The target was a bacterial RidA family protein.

Target sequence: MEITSIDPQGRSYAQGALLTGATRLLYISGQVPETPDGAVPGDFEAQCRLAWDNVLGVLARAGLSKEHLVKVTVFLSDRRHREANSRIRHEVLGGHSPALTVVITGIYDEAWLLEIEAVAAA

Starting nanobody (VHH) sequence, numbered sequentially along the chain: QVQLVETGGGLVQPGGSLRLSCTASGFRVAKFMMTWYRQAPGKQRELVAVIYSVGDATNYTDSVRGRFTISRDNTKNMVYLQMNSLKPEDTAVYYCNVSFANSWGQGTQVTVSS

Modelled complex:
Amino acid sequence: MEITSIDPQGRSYAQGALLTGATRLLYISGQVPETPDGAVPGDFEAQCRLAWDNVLGVLARAGLSKEHLVKVTVFLSDRRHREANSRIRHEVLGGHSPALTVVITGIYDEAWLLEIEAVAAA
Amino acid sequence: QVQLVETGGGLVQPGGSLRLSCTASGFRVAKFMMTWYRQAPGKQRELVAVIYSVGDATNYTDSVRGRFTISRDNTKNMVYLQMNSLKPEDTAVYYCNVSFANSWGQGTQVTVSS
Repeated sequence: MEITSIDPQGRSYAQGALLTGATRLLYISGQVPETPDGAVPGDFEAQCRLAWDNVLGVLARAGLSKEHLVKVTVFLSDRRHREANSRIRHEVLGGHSPALTVVITGIYDEAWLLEIEAVAAA
Repeated sequence: QVQLVETGGGLVQPGGSLRLSCTASGFRVAKFMMTWYRQAPGKQRELVAVIYSVGDATNYTDSVRGRFTISRDNTKNMVYLQMNSLKPEDTAVYYCNVSFANSWGQGTQVTVSS
């Protein structure tokens, strides 16, 4: 299996991600910034890292890692979080550049400052 | 340079205990989710335990829940796996990991046999 990044833009995203020879697809439900026991931190950076922890946790349970991510969609509650969102995504993904969508929108619970859904393949 | 070095494995009888250590360099373990994996001969690597970046929340695969405890020492920049009530099926090479690591370490062998 190979994922080809089309026009990687820096900051760990690309204009597209082309799959070749994948035999498994993993759809990751929107991950919210909660710990397993339901705690939600108050600040955006802690929430953002935790939502990524939860994405990585789903990948790990499927035997996959961040390199298997093809598409990521981030829902942000407010524009003021744009810089921190981009910076933290880059910390998590390093050189891996999936296709990316980020939108500003209401999120199911007012306490959640972001939500991340994803698709992975292997 | 990100490095993770696993130690503390060994030979132990069923019912015994071991404590694995993961020494991290190049980043702070306090800031990131840290994970233990294991790989038995001929099997795929599987998740064992997770310690989250927030509140030291933890999670475990079902087969080890209640027997294994993941923890970290932020001062020493280390992650631990305390393994109690060990069983033959726990025999594997154990690895620690962080999302941005580009390769697996050597791991540490745990062998549980009578």

All structures and binding outcomes here came from computational prediction, and none was measured.

## Design 1: Tyr52Ser

Introducing Tyr52Ser in the binder's CDR2 gave looser predicted binding than the parent sequence, at this point the starting nanobody. The mutation traded a large aromatic ring for a small polar side chain. Neither version could be placed reliably on the target, so no particular contact could be blamed.

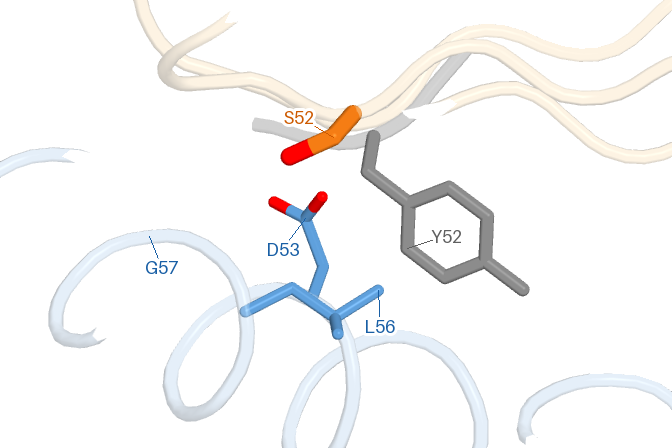
Tyr52Ser near target Asp53, Leu56 and Gly57, with the old binder laid onto the new pose, the old side chain in gray, the new one in orange and target residues in blue. These views use one predicted model apiece and draw its polar contacts as dashes; the description keeps to bonds found in a majority of the models.

## Design 2: Ser53Arg and Phe100Gly

The predicted binding call for Ser53Arg with Phe100Gly was a loss. CDR2 gained a long, positive side chain, while CDR3 gave up a ring and probably became more flexible. The binding position stayed uncertain, and the two effects could not be separated.

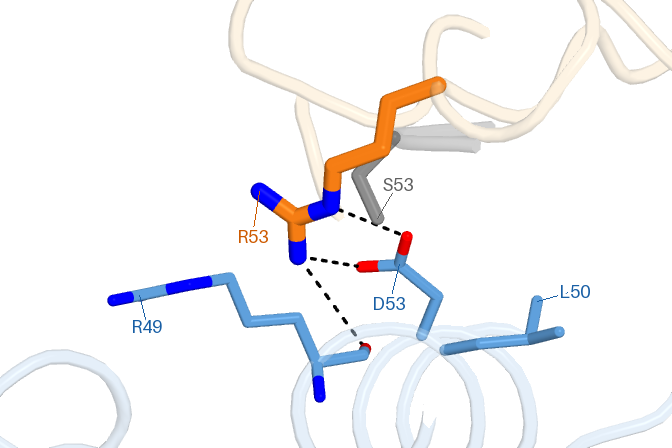
Ser53Arg beside target Arg49, Leu50 and Asp53.

## Design 3: Tyr52Pro

Against the parent sequence, Tyr52Pro was predicted to bind worse. Proline removed both the aromatic ring and a backbone hydrogen-bond donor from CDR2. Either might have mattered, but there was no trustworthy interface to inspect.

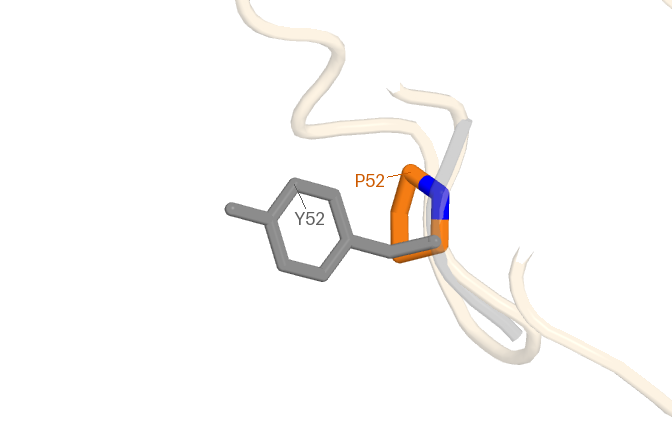
Tyr52Pro with the old binder laid onto the new pose and no target residue close enough to draw.

## Design 4: Ala57Pro

Ala57Pro weakened the modelled interaction with the target. Proline restricts the backbone and may have suited this part of CDR2 poorly, although the docking was too uncertain to confirm that.

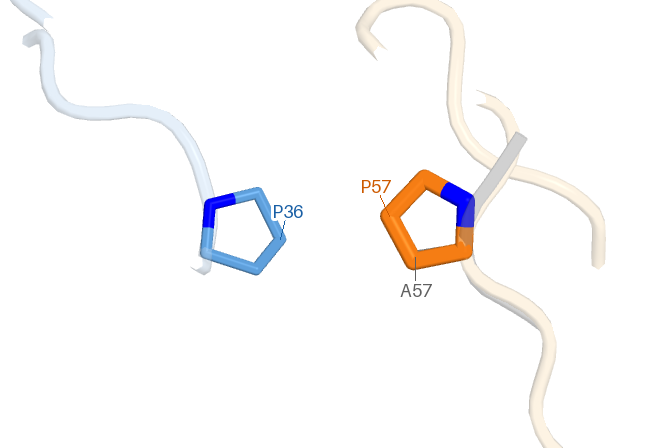
Ala57Pro near target Pro36, with the old binder laid onto the new pose.

## Design 5: Val29Phe and Ser99Asn

Val29Phe and Ser99Asn yielded a binder expected to grip the target less firmly than the parent sequence. The first added hydrophobic bulk to CDR1, and the second replaced a hydroxyl with a larger amide in CDR3. No dependable contacts pointed to either as the cause.

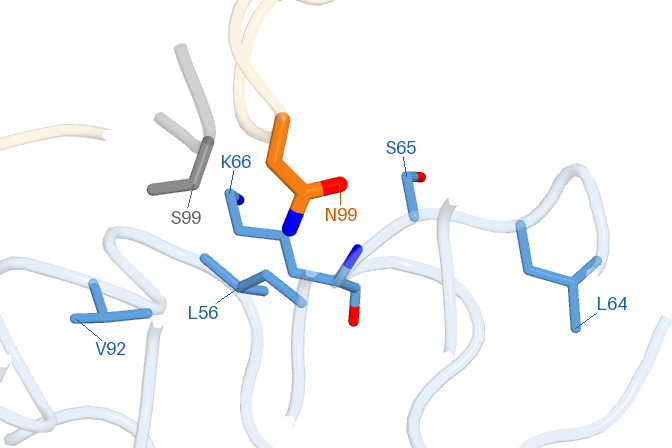
Ser99Asn among target Leu56, Leu64, Ser65, Lys66 and Val92.

## Design 6: Thr58Leu

With Thr58Leu, the nanobody was predicted to bind less strongly. This CDR2 position lost a hydroxyl and the branched shape that favors an extended backbone. The placement remained unresolved, leaving the result unexplained.

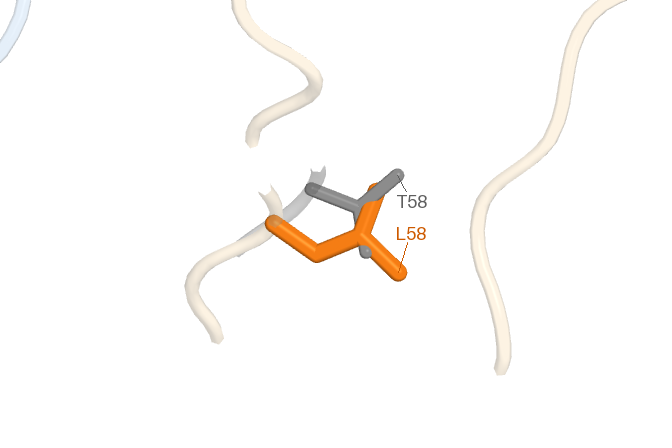
Thr58Leu, with no target residue near enough to be shown.

## Design 7: Met33Leu, Val54Leu and Phe100Leu

Introducing Met33Leu, Val54Leu and Phe100Leu together loosened predicted binding. The mutations, one in each CDR, kept the side chains hydrophobic but changed their shapes. They produced no credible arrangement on the target, and none could be judged individually.

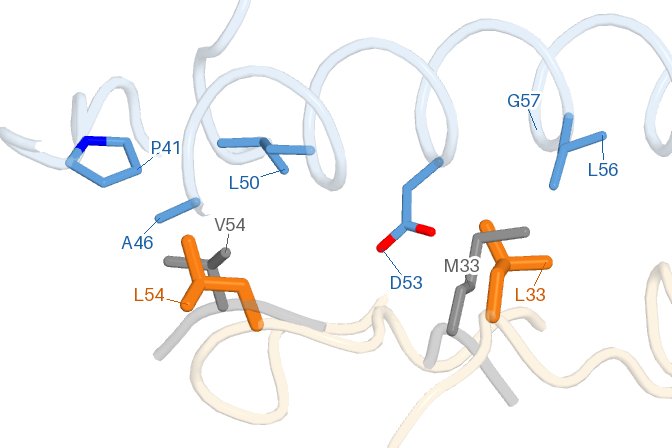
Val54Leu and Met33Leu with target Pro41, Ala46, Leu50, Asp53, Leu56 and Gly57.

## Design 8: Tyr52Arg

For Tyr52Arg, the computed binding call was a loss. Arginine kept a large side chain in CDR2 but made it flexible and positive. The contacts were again unreliable, though the result suggested that size alone could not replace the tyrosine.

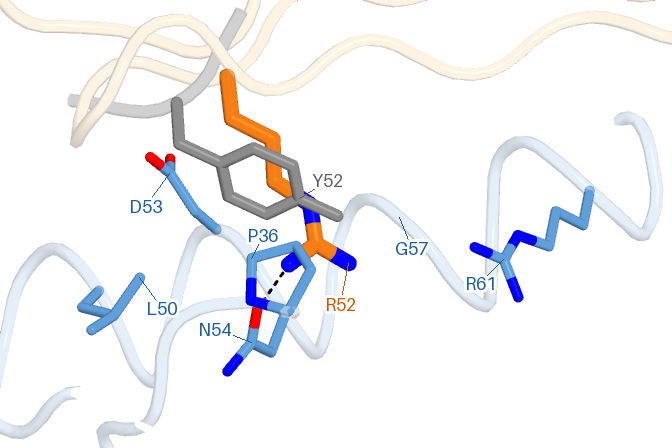
Tyr52Arg amid target Pro36, Leu50, Asp53, Asn54, Gly57 and Arg61.

## Design 9: Tyr52Trp and Ser99Asn

Tyr52Trp with Ser99Asn came out worse than the parent sequence in predicted binding. Tryptophan preserved the aromatic character in CDR2 with a wider ring system. Because CDR3 changed too and no clear binding position emerged, this was not a clean test of ring size.

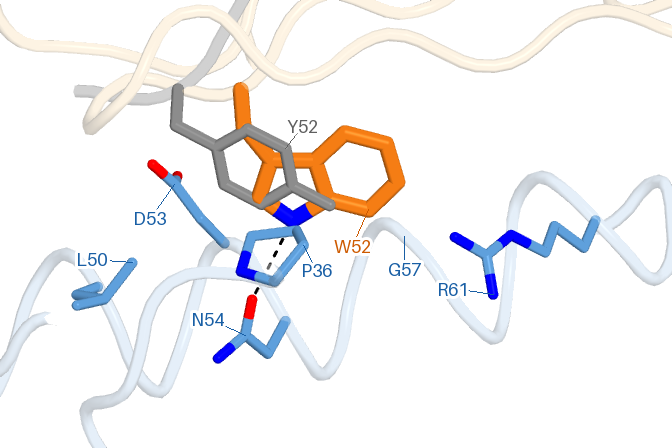
Tyr52Trp with target Pro36, Leu50, Asp53, Asn54, Gly57 and Arg61.

## Design 10: Tyr52Ala and Thr58Ile

Together, Tyr52Ala and Thr58Ile weakened the predicted interaction. CDR2 lost its ring and two hydroxyls, and the docking remained doubtful. The result matched the other replacements of Tyr52, but Ile58 could also have contributed.

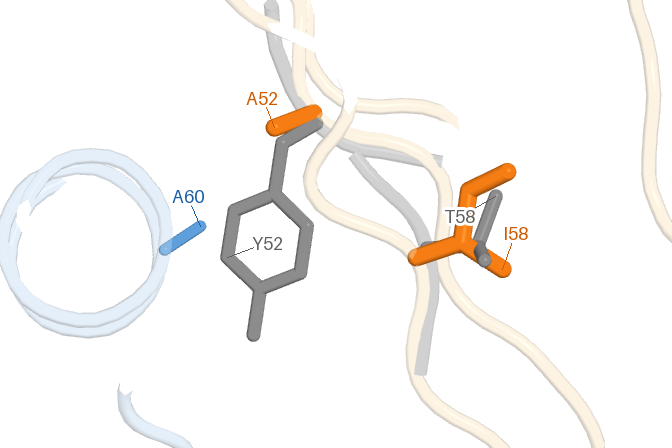
Tyr52Ala and Thr58Ile shown with target Ala60, the old binder laid onto the new pose.

## Design 11: Ala57Ser

Ala57Ser yielded a binder predicted to grip the target more firmly, and it became the parent sequence. The nanobody now had a well-defined position, with Ser57 in CDR2 resting against Thr35 in a target loop. A small polar residue plausibly suited that neighbor while avoiding the backbone restriction of proline. No hydrogen bond from Ser57 was seen, so the contact explained the gain only in part.

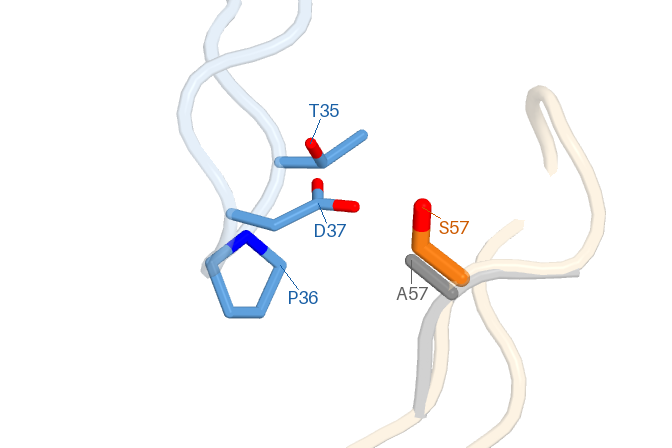
Ala57Ser next to target Thr35, Pro36 and Asp37.

## Design 12: Arg28Thr, Ser99Asn and Asn102Ala

Carrying Arg28Thr, Ser99Asn and Asn102Ala, the binder was expected to bind less strongly. In the parent sequence, Ser99 in CDR3 lay against target Leu56 and hydrogen-bonded to the backbone of target Val92. Arg28 in CDR1 and Asn102 in CDR3 had no consistent contact. The mutant could no longer be placed reliably. Disturbance at position 99 was one possible cause, but indirect effects of the other mutations were possible too.

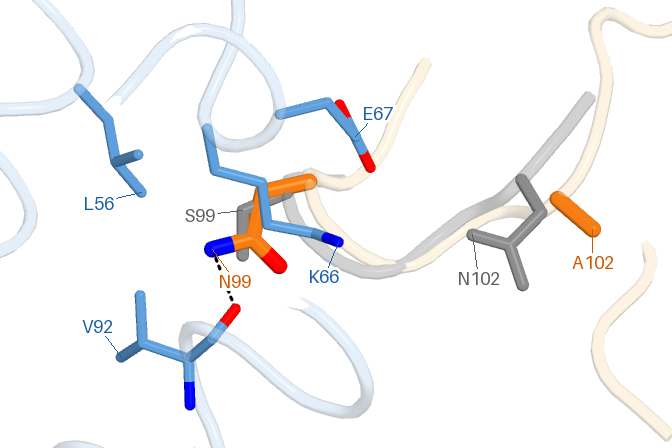
Ser99Asn and Asn102Ala beside target Leu56, Lys66, Glu67 and Val92.

## Design 13: Ser53Phe

Introducing Ser53Phe gave much looser predicted binding. Binder Ser53 in CDR2 had hydrogen-bonded to Asp53 on a target helix through both its backbone and its side chain. Phenylalanine has no hydroxyl to offer that carboxylate, and its bulk probably disrupted the close approach needed for the backbone bond. The defined binding position was lost.

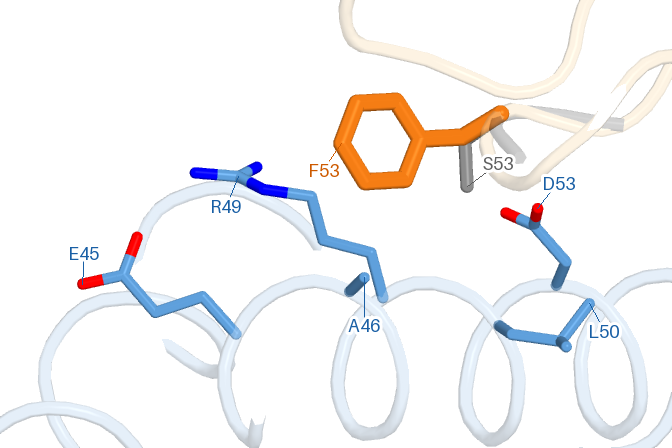
Ser53Phe near target Glu45, Ala46, Arg49, Leu50 and Asp53, with the variant laid onto the earlier design's pose.

## Design 14: Ser99Asn, Phe100Ala and Asn102Ala

The predicted binding call for Ser99Asn, Phe100Ala and Asn102Ala was a large gain, and all three CDR3 mutations entered the parent sequence. Asn99 kept serine's contact with target Leu56 and its hydrogen bond to the Val92 backbone. Phe100 had only grazed target Lys66, Glu91 and Val92, whereas Ala100 packed against Leu56 and formed a backbone-to-backbone hydrogen bond with Lys66. The backbone of Ala102 gained a hydrogen bond to target Glu67. In CDR2, Val54 exchanged a contact with target Pro41 for one with Arg49.

Removing the ring may have let CDR3 settle close enough to use its backbone. Design 12 shared two of these mutations and kept Phe100, which fitted that idea, but it also carried Arg28Thr, so Phe100Ala could not take sole credit.

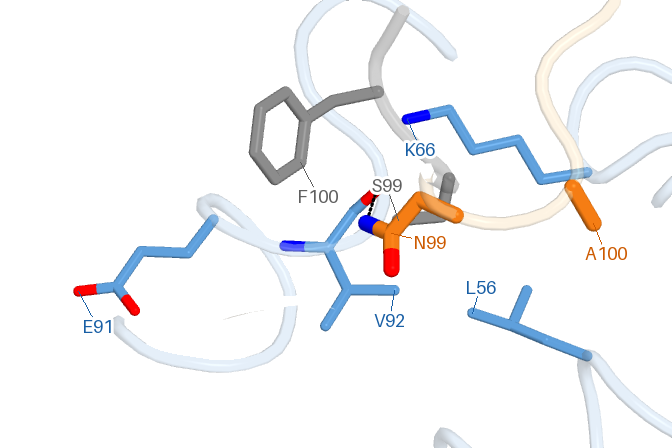
Ser99Asn and Phe100Ala with target Leu56, Lys66, Glu91 and Val92.

## Design 15: Ser53Phe

Against the new parent sequence, Ser53Phe was predicted to bind far worse. Binder Ser53 had still made both hydrogen bonds to target Asp53, and replacing it again left no dependable interface. The added CDR3 bonds apparently could not compensate for a bulky nonpolar group at this site.

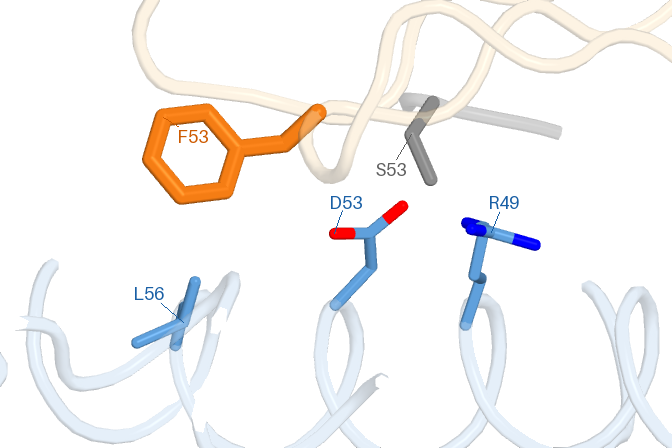
Ser53Phe beside target Arg49, Asp53 and Leu56.

## Design 16: Ala101Ser and Ala102Asp

Ala101Ser and Ala102Asp strengthened the modelled interaction, and both CDR3 mutations were carried forward. Like the alanine before it, Ser101 only brushed target Ser65, Lys66 and Glu67. Asp102 kept the backbone hydrogen bond to Glu67 and added packing against it, but also brought two negative charges close together. Binder Tyr52 lost its contact with target Leu50. The extra packing may have helped, but the contacts did not clearly account for the gain or assign it to either mutation.

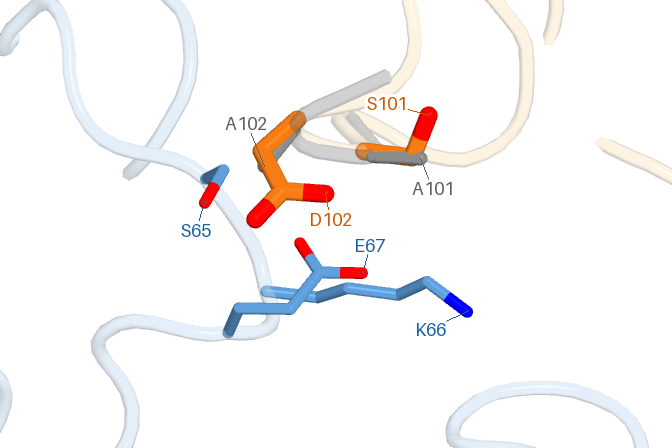
Ala101Ser and Ala102Asp alongside target Ser65, Lys66 and Glu67.

## Design 17: Tyr52Asp, Ser101Lys and Asp102Leu

Tyr52Asp, Ser101Lys and Asp102Leu yielded a binder expected to grip far less firmly, with no reliable placement. Tyr52 had packed against target Pro36 and Asp53. Aspartate removed that ring and probably put a negative charge near the target's own. In CDR3, lysine replaced the lightly touching Ser101, and leucine replaced the aspartate that had lain against target Glu67. The Tyr52 mutation was a plausible cause but was not isolated.

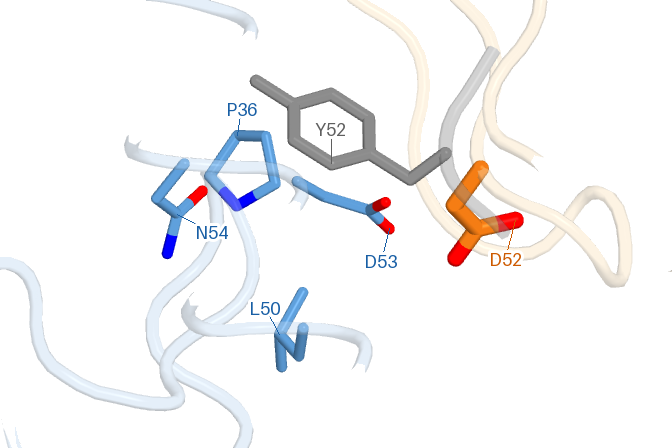
Tyr52Asp near target Pro36, Leu50, Asp53 and Asn54, with the variant laid onto the earlier design's pose.

## Design 18: Met33Gln, Tyr52Ser and Ser53Thr

With Met33Gln, Tyr52Ser and Ser53Thr, the nanobody was predicted to bind much less strongly, and its position became uncertain. Met33 in CDR1 had covered target Asp53, Leu56 and Gly57, a patch that probably suited methionine better than polar glutamine. Serine at 52 gave up the ring that had met target Pro36 and Asp53. Threonine at binder position 53 kept a hydroxyl but added a methyl group beside two hydrogen bonds. All three residues had contacted target Asp53, and their separate effects were unknown.

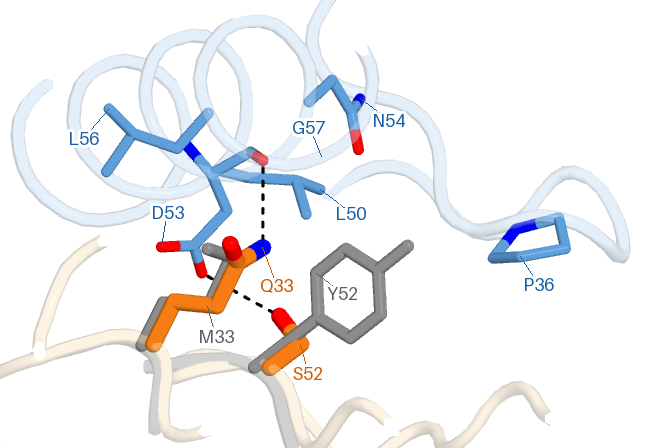
Met33Gln and Tyr52Ser among target Pro36, Leu50, Asp53, Asn54, Leu56 and Gly57.

## Final sequence and target preferences

Design 16 was the best overall, with a confidently modelled interface and far better predicted binding than the start. It differed from the starting nanobody by Ala57Ser, Ser99Asn, Phe100Ala, Ala101Ser and Asn102Asp.

Final sequence: QVQLVETGGGLVQPGGSLRLSCTASGFRVAKFMMTWYRQAPGKQRELVAVIYSVGDSTNYTDSVRGRFTISRDNTKNMVYLQMNSLKPEDTAVYYCNVNASDSWGQGTQVTVSS

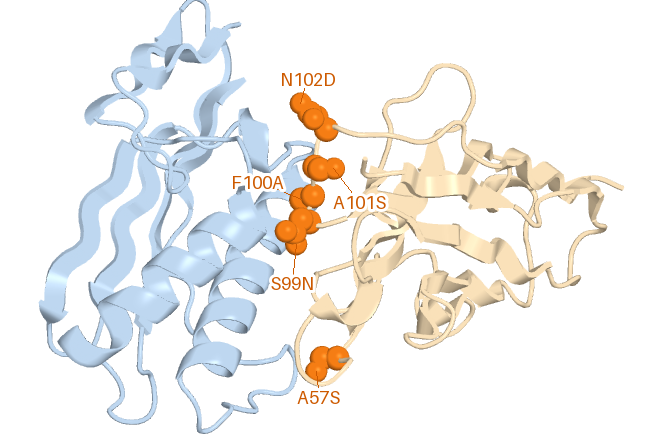
The whole final complex, with the target in pale blue, the binder in pale orange and side chains that differ from the start as orange spheres.

The predictions favored a binder that surrounded target Asp53, with a small hydrogen-bonding serine at binder position 53, the Tyr52 ring alongside, and hydrophobic Met33 reaching across to target Leu56 and Gly57. Around this center, binder Val54 packed against target Ala46 and Arg49, framework Leu47 against Ala60 and Arg61, and small, polar Ser57 against Thr35.

In CDR3, they favored compact side chains and a backbone free to approach the target. Asn99 and Ala100 both packed against target Leu56, and positions 99, 100 and 102 hydrogen-bonded to target Val92, Lys66 and Glu67, respectively. Ser101 and Asp102 were favored as a pair, despite the like charge of Glu67.

The predictions argued most clearly against phenylalanine at binder position 53, and also against replacing Tyr52, since every design that did so fared worse. Proline at 57 and leucine at 58 were disfavored too, although only in designs whose interface was uncertain.